The target is a bacterial P63C domain-containing protein.

Target sequence: MRQQVINNEREKDELQQILRKYISEELLPWQKRFPDIFYKELFRLNGWDYTVKGIQKRPGVVGTWTNKLIYEQLPKGVLEELRNNIPKSESGNSTARYHQLLTDDIGSPHLTAQINQIVTLFQLSDNMKEMWNNFQKLKLRQSGQLDLPFSFDSKGHTKEN

Starting minibinder sequence: MEKLKRFLRSLPPEERREAIELVEEIAGIQYYLLRIEYEGDEEILEYFRRWMEDFIREVREDR

Computed backbone of the complex, before any changes:
Amino acid sequence: MRQQVINNEREKDELQQILRKYISEELLPWQKRFPDIFYKELFRLNGWDYTVKGIQKRPGVVGTWTNKLIYEQLPKGVLEELRNNIPKSESGNSTARYHQLLTDDIGSPHLTAQINQIVTLFQLSDNMKEMWNNFQKLKLRQSGQLDLPFSFDSKGHTKEN
Amino acid sequence: MEKLKRFLRSLPPEERREAIELVEEIAGIQYYLLRIEYEGDEEILEYFRRWMEDFIREVREDR
């Protein structure tokens, strides 16, 4: 690690970002349902810190966006089938099934395709309001016809009040 | 996962401590996101927690 006063601070930040990316990528295989990039981009579009505290501060808002953008967009019956594939508590077998859920792709092709589509919309957008408008264009519906329980501030971020 | 453990264990002590802090931060992020995704399923959340605790312990044990 090379260090000089100001250059060391920039190089240290860059090294930590590289280490964070490497660590996150190595942990990704056990997190197949929603890839790290989905949440990271959701937070970017809202100006939220992607940290433990940032997530703890707004679990309801994050869950509502996930439900609106992903689960509500799945064909009828697919969500029910996904819920039926989640293991029920039983002795012994539950541990092996939880390991499989965390390390393998457990989603239907519909879930995976929807998540990937939304990540693409996130990456094309500069803020959450723009992403929502692009999402509505994709769904070929009038602005405001989709039921959205959020409003946006002047920066295009989701209002949390 | 085994490649990441070998890499982290190969780091000098100060760098390894800093990298473990990053692992702990990332694991914390993943845990609280899993709480959103699997709300009310304490068995899967406990499995994840134990799995990450074992990972961090194994990296530290080359101290």

Every structure and binding effect described here is a computed prediction, and nothing has been measured.

The first design makes the edit F48→Y in the binder's third helix, where the phenylalanine rests against target W30. The edit is predicted to be beneficial, and this design becomes the current lead. The binder settles into a shifted pose, with its Y48 against target Q31 and its E25 newly hydrogen-bonded to the backbone of target V52. A ring with a polar tip may suit this partly polar loop, though the gain could also come from the repositioning.

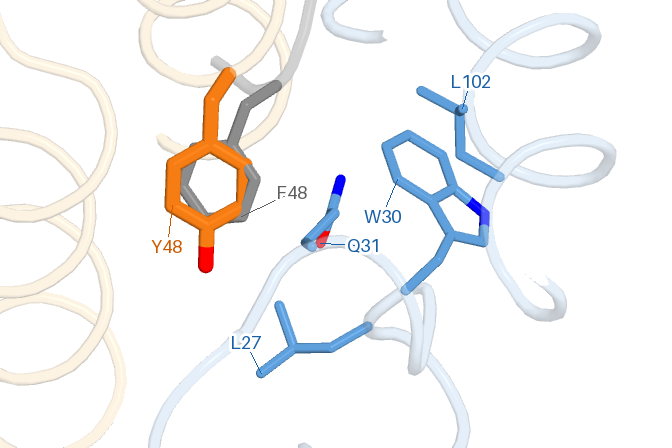
F48→Y, with the old side chain in gray, the new one in orange, and target L27, W30, Q31 and L102 in blue. In every panel, a dashed line is a polar contact in that particular model; the discussion ignores those that don't recur across predictions.

One helical turn along, W51→N replaces a binder tryptophan that lies against target L27. The design ranks lower than the current lead. The asparagine only grazes L27, probably because a small polar group cannot cover a leucine as a broad aromatic ring does.

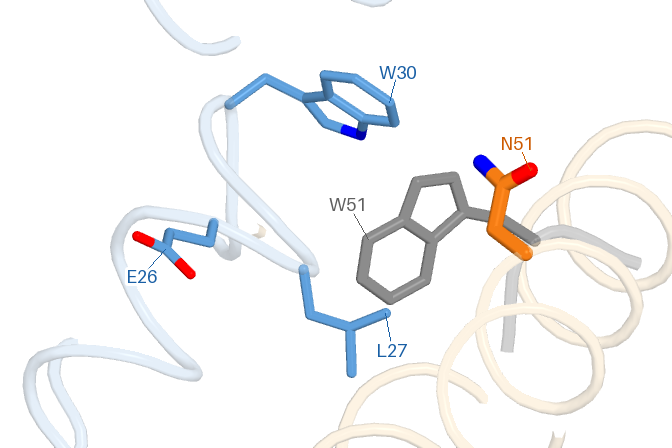
W51→N beside target E26, L27 and W30.

In the binder's second helix, L22→E puts an acid in place of a leucine touching target L15, Q16 and L19. This is a better predicted binder and takes over as the current lead. The glutamate keeps contact with Q16 and L19 and adds a hydrogen bond to Q16, while binder Y31 and W51 pick up target W30. Glutamate plausibly suits this mixed surface because its carbon stem can lie against a leucine while its tip pairs with an amide.

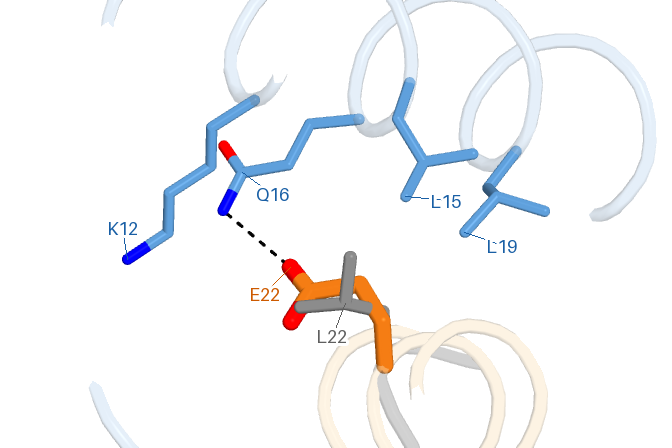
L22→E with target K12, L15, Q16 and L19.

The next design combines E43→D/M52→Y/D62→V in the third helix. Binder E43 only brushes target N93, M52 touches target W30, and D62 has no lasting partner. It ranks higher, and all three edits are carried into the current lead. D43 hydrogen-bonds to the backbone of target S89 and touches Y98, whereas binder Y52 and V62 make no consistent contact. Binder Y47 also gains a hydrogen bond to target H99. The shorter acid may fit the S89 loop better, but no edit can be credited individually.

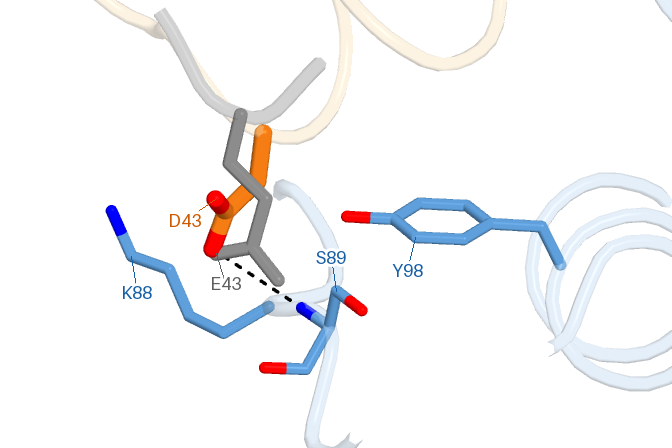
E43→D near target K88, S89 and Y98, with the old binder laid onto the new pose.

I29→H changes a second-helix isoleucine nestled among target Y50, T51, V52 and I55. The edit is predicted to be strongly deleterious. Histidine forms a hydrogen bond to the Y50 backbone but loses V52. A flat, polar ring seems a poor match for this largely nonpolar patch, even with the added bond.

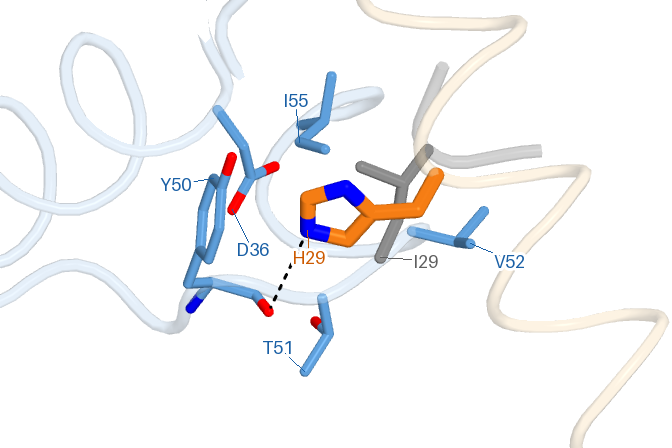
I29→H among target D36, Y50, T51, V52 and I55.

I29→L swaps the same isoleucine, with its four target neighbors, for an isomer. The result is a poorer predicted binder. Leucine reaches all four, so the local contacts do not explain the drop, although binder D43 loses its distant bond to target S89. Isoleucine's branch close to the backbone may simply fit more snugly.

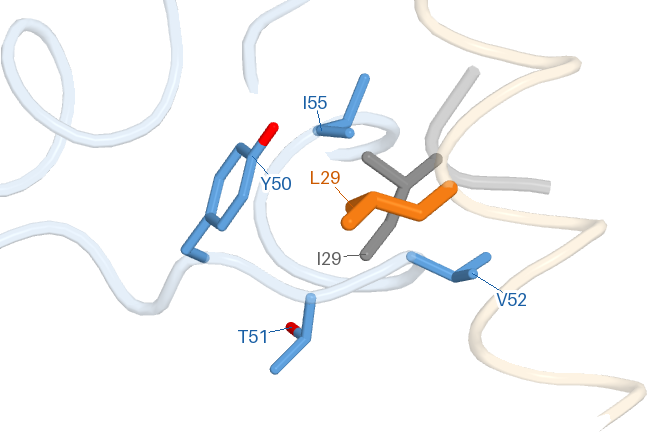
I29→L with target Y50, T51, V52 and I55.

I29→Y places a large aromatic at that same contact with target Y50, T51, V52 and I55. This design ranks far lower, and its placement on the target is too uncertain to interpret. Together, the three substitutions suggest a site that selects for a compact, particular shape.

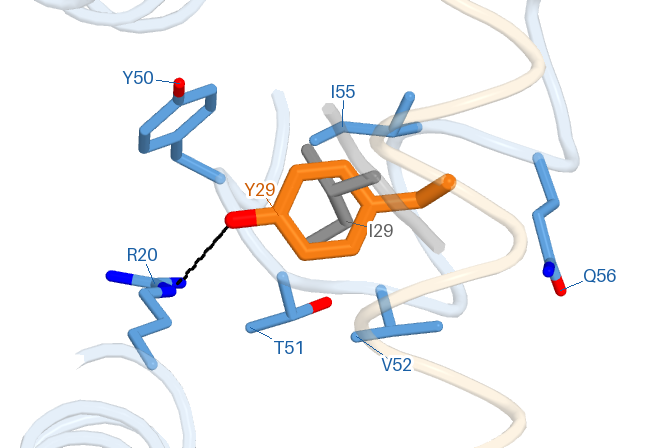
I29→Y with target R20, Y50, T51, V52, I55 and Q56.

E37→L removes a second-helix glutamate that lies against target F34 and Y39 and hydrogen-bonds to both Y39 and the backbone of R33. Predicted binding is much poorer. Leucine makes only glancing contacts, and neighboring binder Y38 loses target R33 and I86. Despite its aromatic surroundings, this position appears to need the hydrogen bonds a carboxylate can accept.

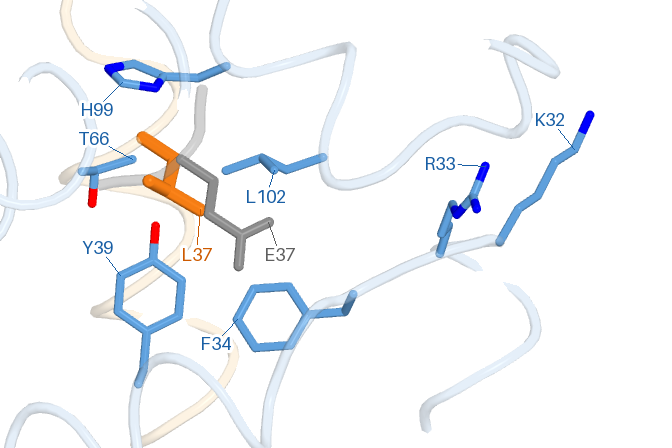
E37→L amid target K32, R33, F34, Y39, T66, H99 and L102.

F7→L/I36→V/E37→Y alters three contacts. Binder F7, in the first helix, covers target L15, I18, L19 and Y22; I36 meets target P59 and V62; and E37 bonds to target R33 and Y39. The combination ranks far below the current lead. L7 retains only I18 and Y22, V36 keeps both partners, and Y37 touches target Y71 without either hydrogen bond. Reduced nonpolar coverage and lost polar anchoring could both contribute.

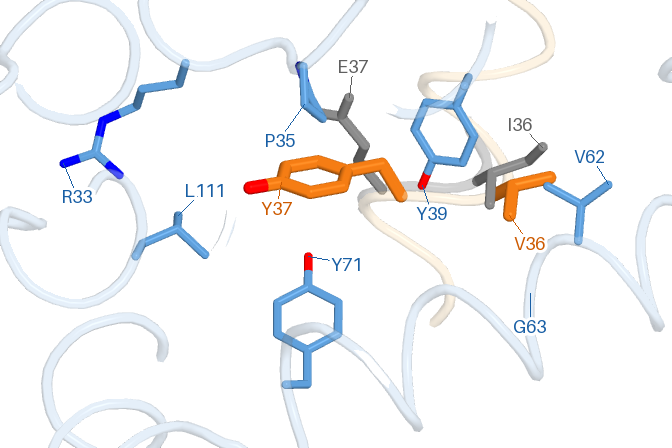
E37→Y and I36→V with target R33, P35, Y39, V62, G63, Y71 and L111.

E22→M/E25→K/L34→I falls entirely in the second helix. Binder E22 bonds to target Q16, E25 touches target T51 and V52 and bonds to the V52 backbone, and L34 lies against target W30 and K32. The set is predicted to be strongly deleterious. M22 touches L15, Q16 and L19 without a hydrogen bond, K25 finds no stable partner, and I34 keeps the leucine's neighbors. Losing both acids' bonds is a likely cause, though this design cannot separate their effects.

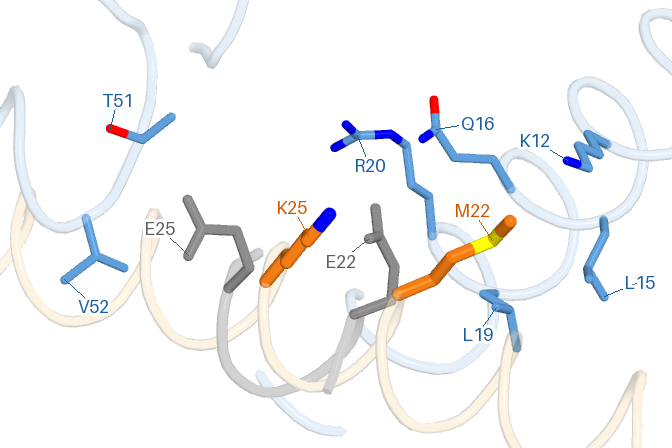
E22→M and E25→K with target K12, L15, Q16, L19, R20, T51 and V52.

In E25→D/Y31→K/F55→S, the binder residues replaced are the glutamate bonded to target V52, a tyrosine now without a consistent contact, and a third-helix phenylalanine resting on target E26. This is a far poorer predicted binder. No reliable binding arrangement emerges, so contacts cannot explain the result. Removing two aromatics might also disturb the packing between the binder's own helices.

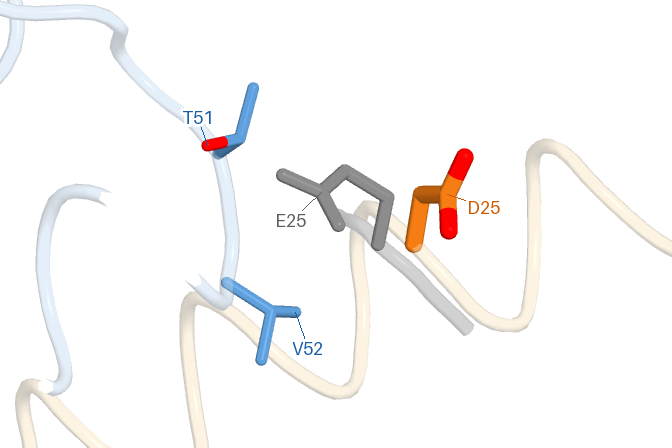
E25→D next to target T51 and V52.

Y47→T shrinks a third-helix tyrosine that touches target T95, Y98, H99 and L102 and hydrogen-bonds to H99. The edit is predicted to be neutral, and the current lead stays. Threonine merely skims target S89 and Y98, and binder D43 loses its hold on S89. The contacts would suggest a penalty, so a well-connected residue is not necessarily an essential one.

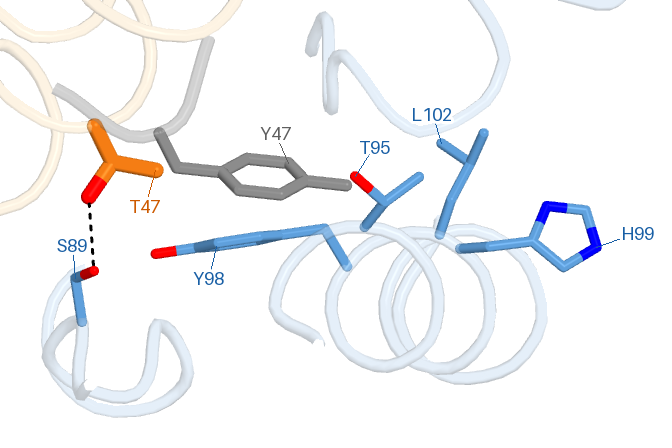
Y47→T with target S89, T95, Y98, H99 and L102.

L4→Q/Q30→S/Y38→R spans two helices. Binder L4 touches target Y22, Q30 touches target L27 and bonds to K32 and D36, and Y38 bonds to the target Q31 backbone while lying against R33 and I86. The design ranks much lower and yields no trustworthy model of the complex. Serine may be too short to replace the glutamine's bonds, and arginine might be repelled by target R33, but neither idea is tested alone.

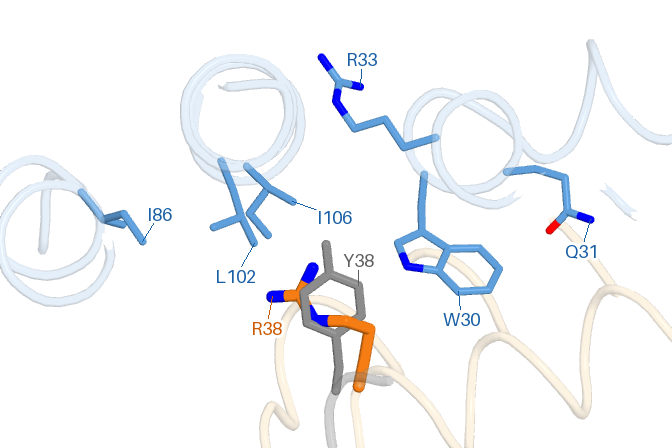
Y38→R with target W30, Q31, R33, I86, L102 and I106.

With I26→F/D41→S/Y52→R, the binder gives up a second-helix isoleucine against target R20 and I23, a loop aspartate touching target I86, and a tyrosine with no regular partner. Together the edits are predicted to be highly deleterious. F26 meets target L19 and I23, while S41 and R52 make no lasting contact. The pose shifts and binder M1 loses target E26. The bulkier ring may displace the helix, although the other edits could share responsibility.

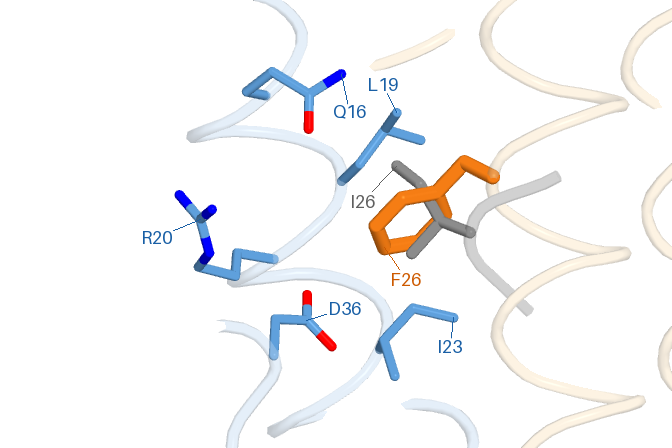
I26→F with target Q16, L19, R20, I23 and D36.

L34→Y/D43→L/R50→K replaces the binder leucine against target W30 and K32, the aspartate bonded to target S89, and an arginine that grazes target G92 and N93. The design ranks lower. Y34 gains a hydrogen bond to the W30 backbone, but L43 and K50 have no consistent partners. The new bond apparently does not offset the other changes, which include lost contact with S89 and Y98 at binder position 43.

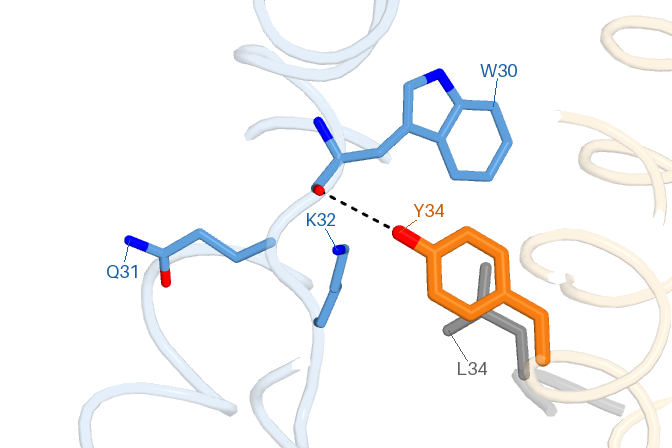
L34→Y beside target W30, Q31 and K32.

E37→Y now appears alone, replacing the binder glutamate bonded to target R33 and Y39. It is a poorer predicted binder than the current lead. The ring reaches target W30, F34 and Y71, but both bonds disappear, as does the one from binder Q30 to target D36. As with leucine here, nonpolar contact seems unable to replace the polar network. The drop is smaller than for F7→L/I36→V/E37→Y, suggesting that one or both companion edits added a cost.

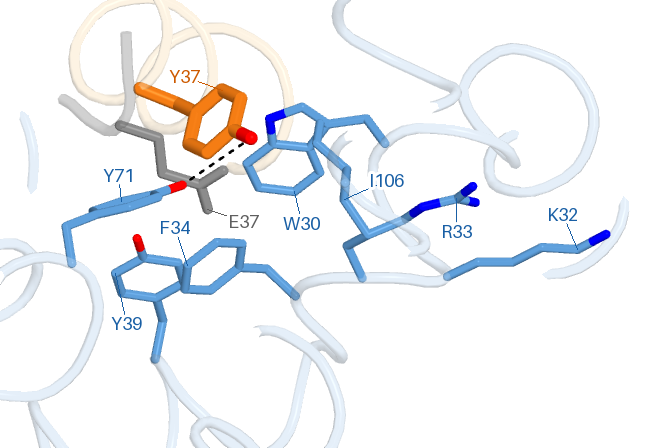
E37→Y among target W30, K32, R33, F34, Y39, Y71 and I106.

E25→D by itself shortens the binder acid that touches target T51 and bonds to the V52 backbone. The edit is predicted to be deleterious. Aspartate keeps the charge but hardly reaches V52 and forms no bond there, so length probably matters. The loss is milder than when Y31→K/F55→S accompanied it.

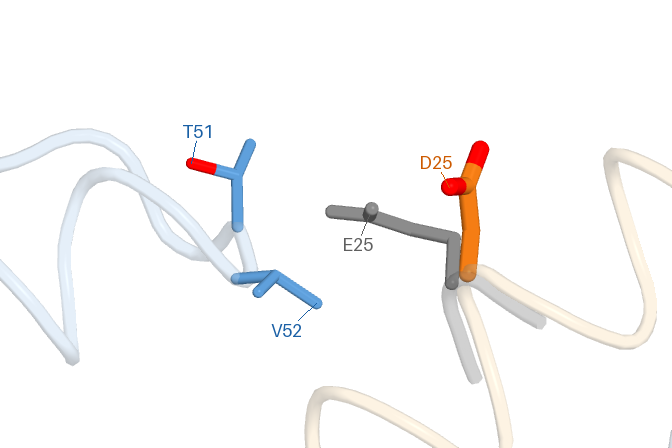
E25→D near target T51 and V52.

L33→M changes a second-helix leucine seated against target Y39, Y50 and I55. This design ranks lower. Methionine retains all three partners and adds target F43, so the contacts offer no clear explanation. A flexible, unbranched chain may fill the space less well or lose more freedom on binding.

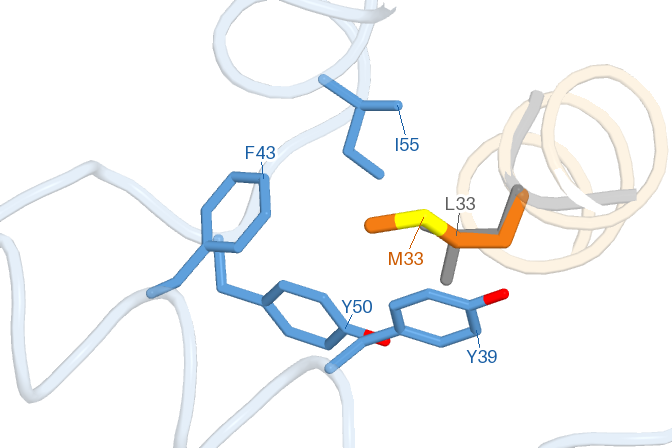
L33→M with target Y39, F43, Y50 and I55.

E25→K alone reverses the charge of the binder residue that touches target T51 and bonds to V52. The design is a much poorer predicted binder. Lysine makes no lasting contact, binder I29 loses target V52, and binder Y32 loses its bond to target Q56. Lysine cannot accept a backbone hydrogen bond and aspartate appears too short, which would explain the preference for glutamate. This edit could by itself account for the large drop with E22→M/E25→K/L34→I.

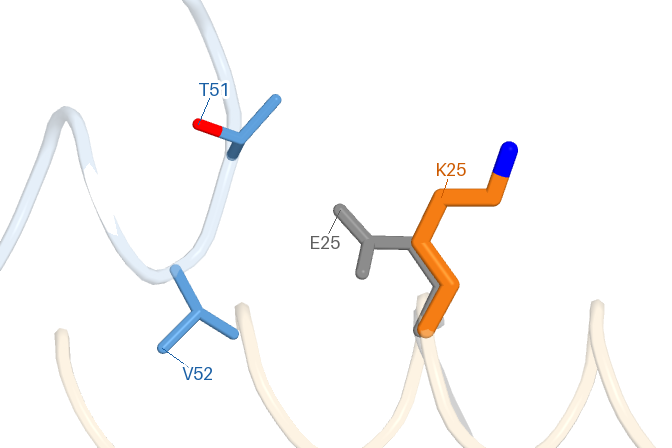
E25→K beside target T51 and V52.

The best design overall carries F48→Y/L22→E/E43→D/M52→Y/D62→V. It ranks far higher than the starting binder, and its interface is predicted with confidence.

Final sequence: MEKLKRFLRSLPPEERREAIEEVEEIAGIQYYLLRIEYEGDEDILEYYRRWYEDFIREVREVR

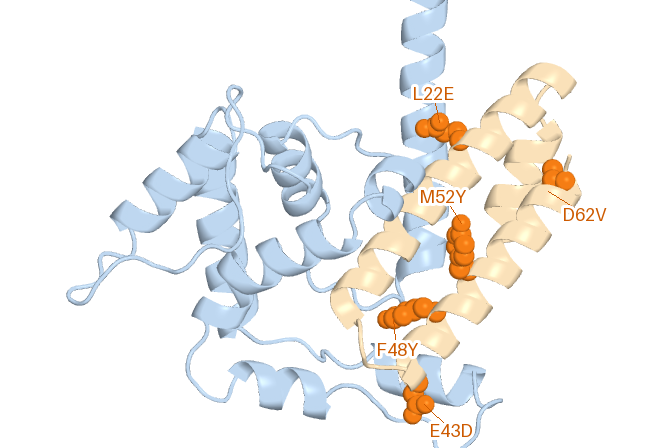
The final complex, with the target in pale blue, the binder in pale orange, and side chains that differ from the start as orange spheres.

For this target, the predictions favor an interface carried by the binder's second helix. Binder I29 and L33 supply compact, branched nonpolar side chains for the patch around target Y50 and I55. On either side, the models prefer glutamates: binder E25 to reach the target V52 backbone, and E37 to bond with target R33 and Y39. Glutamate is also favored over leucine at binder position 22, opposite target Q16.

In the third helix, the predictions favor binder Y48 and W51, two aromatics that lie against target W30. Binder D43 at the target S89 loop and F7 over the target's L15 to Y22 stretch look useful, as do binder I26, Q30 and Y38, but the evidence for these comes only from combined edits. Binder position 47 tolerates threonine.

The predictions argue against rings or even leucine at binder position 29, methionine at 33, a shorter or positive side chain at 25, leucine or tyrosine at 37, and a small polar residue at 51. Extra contacts alone do not make a better predicted binder, and close shape matching with well-placed hydrogen bonds appears to matter more.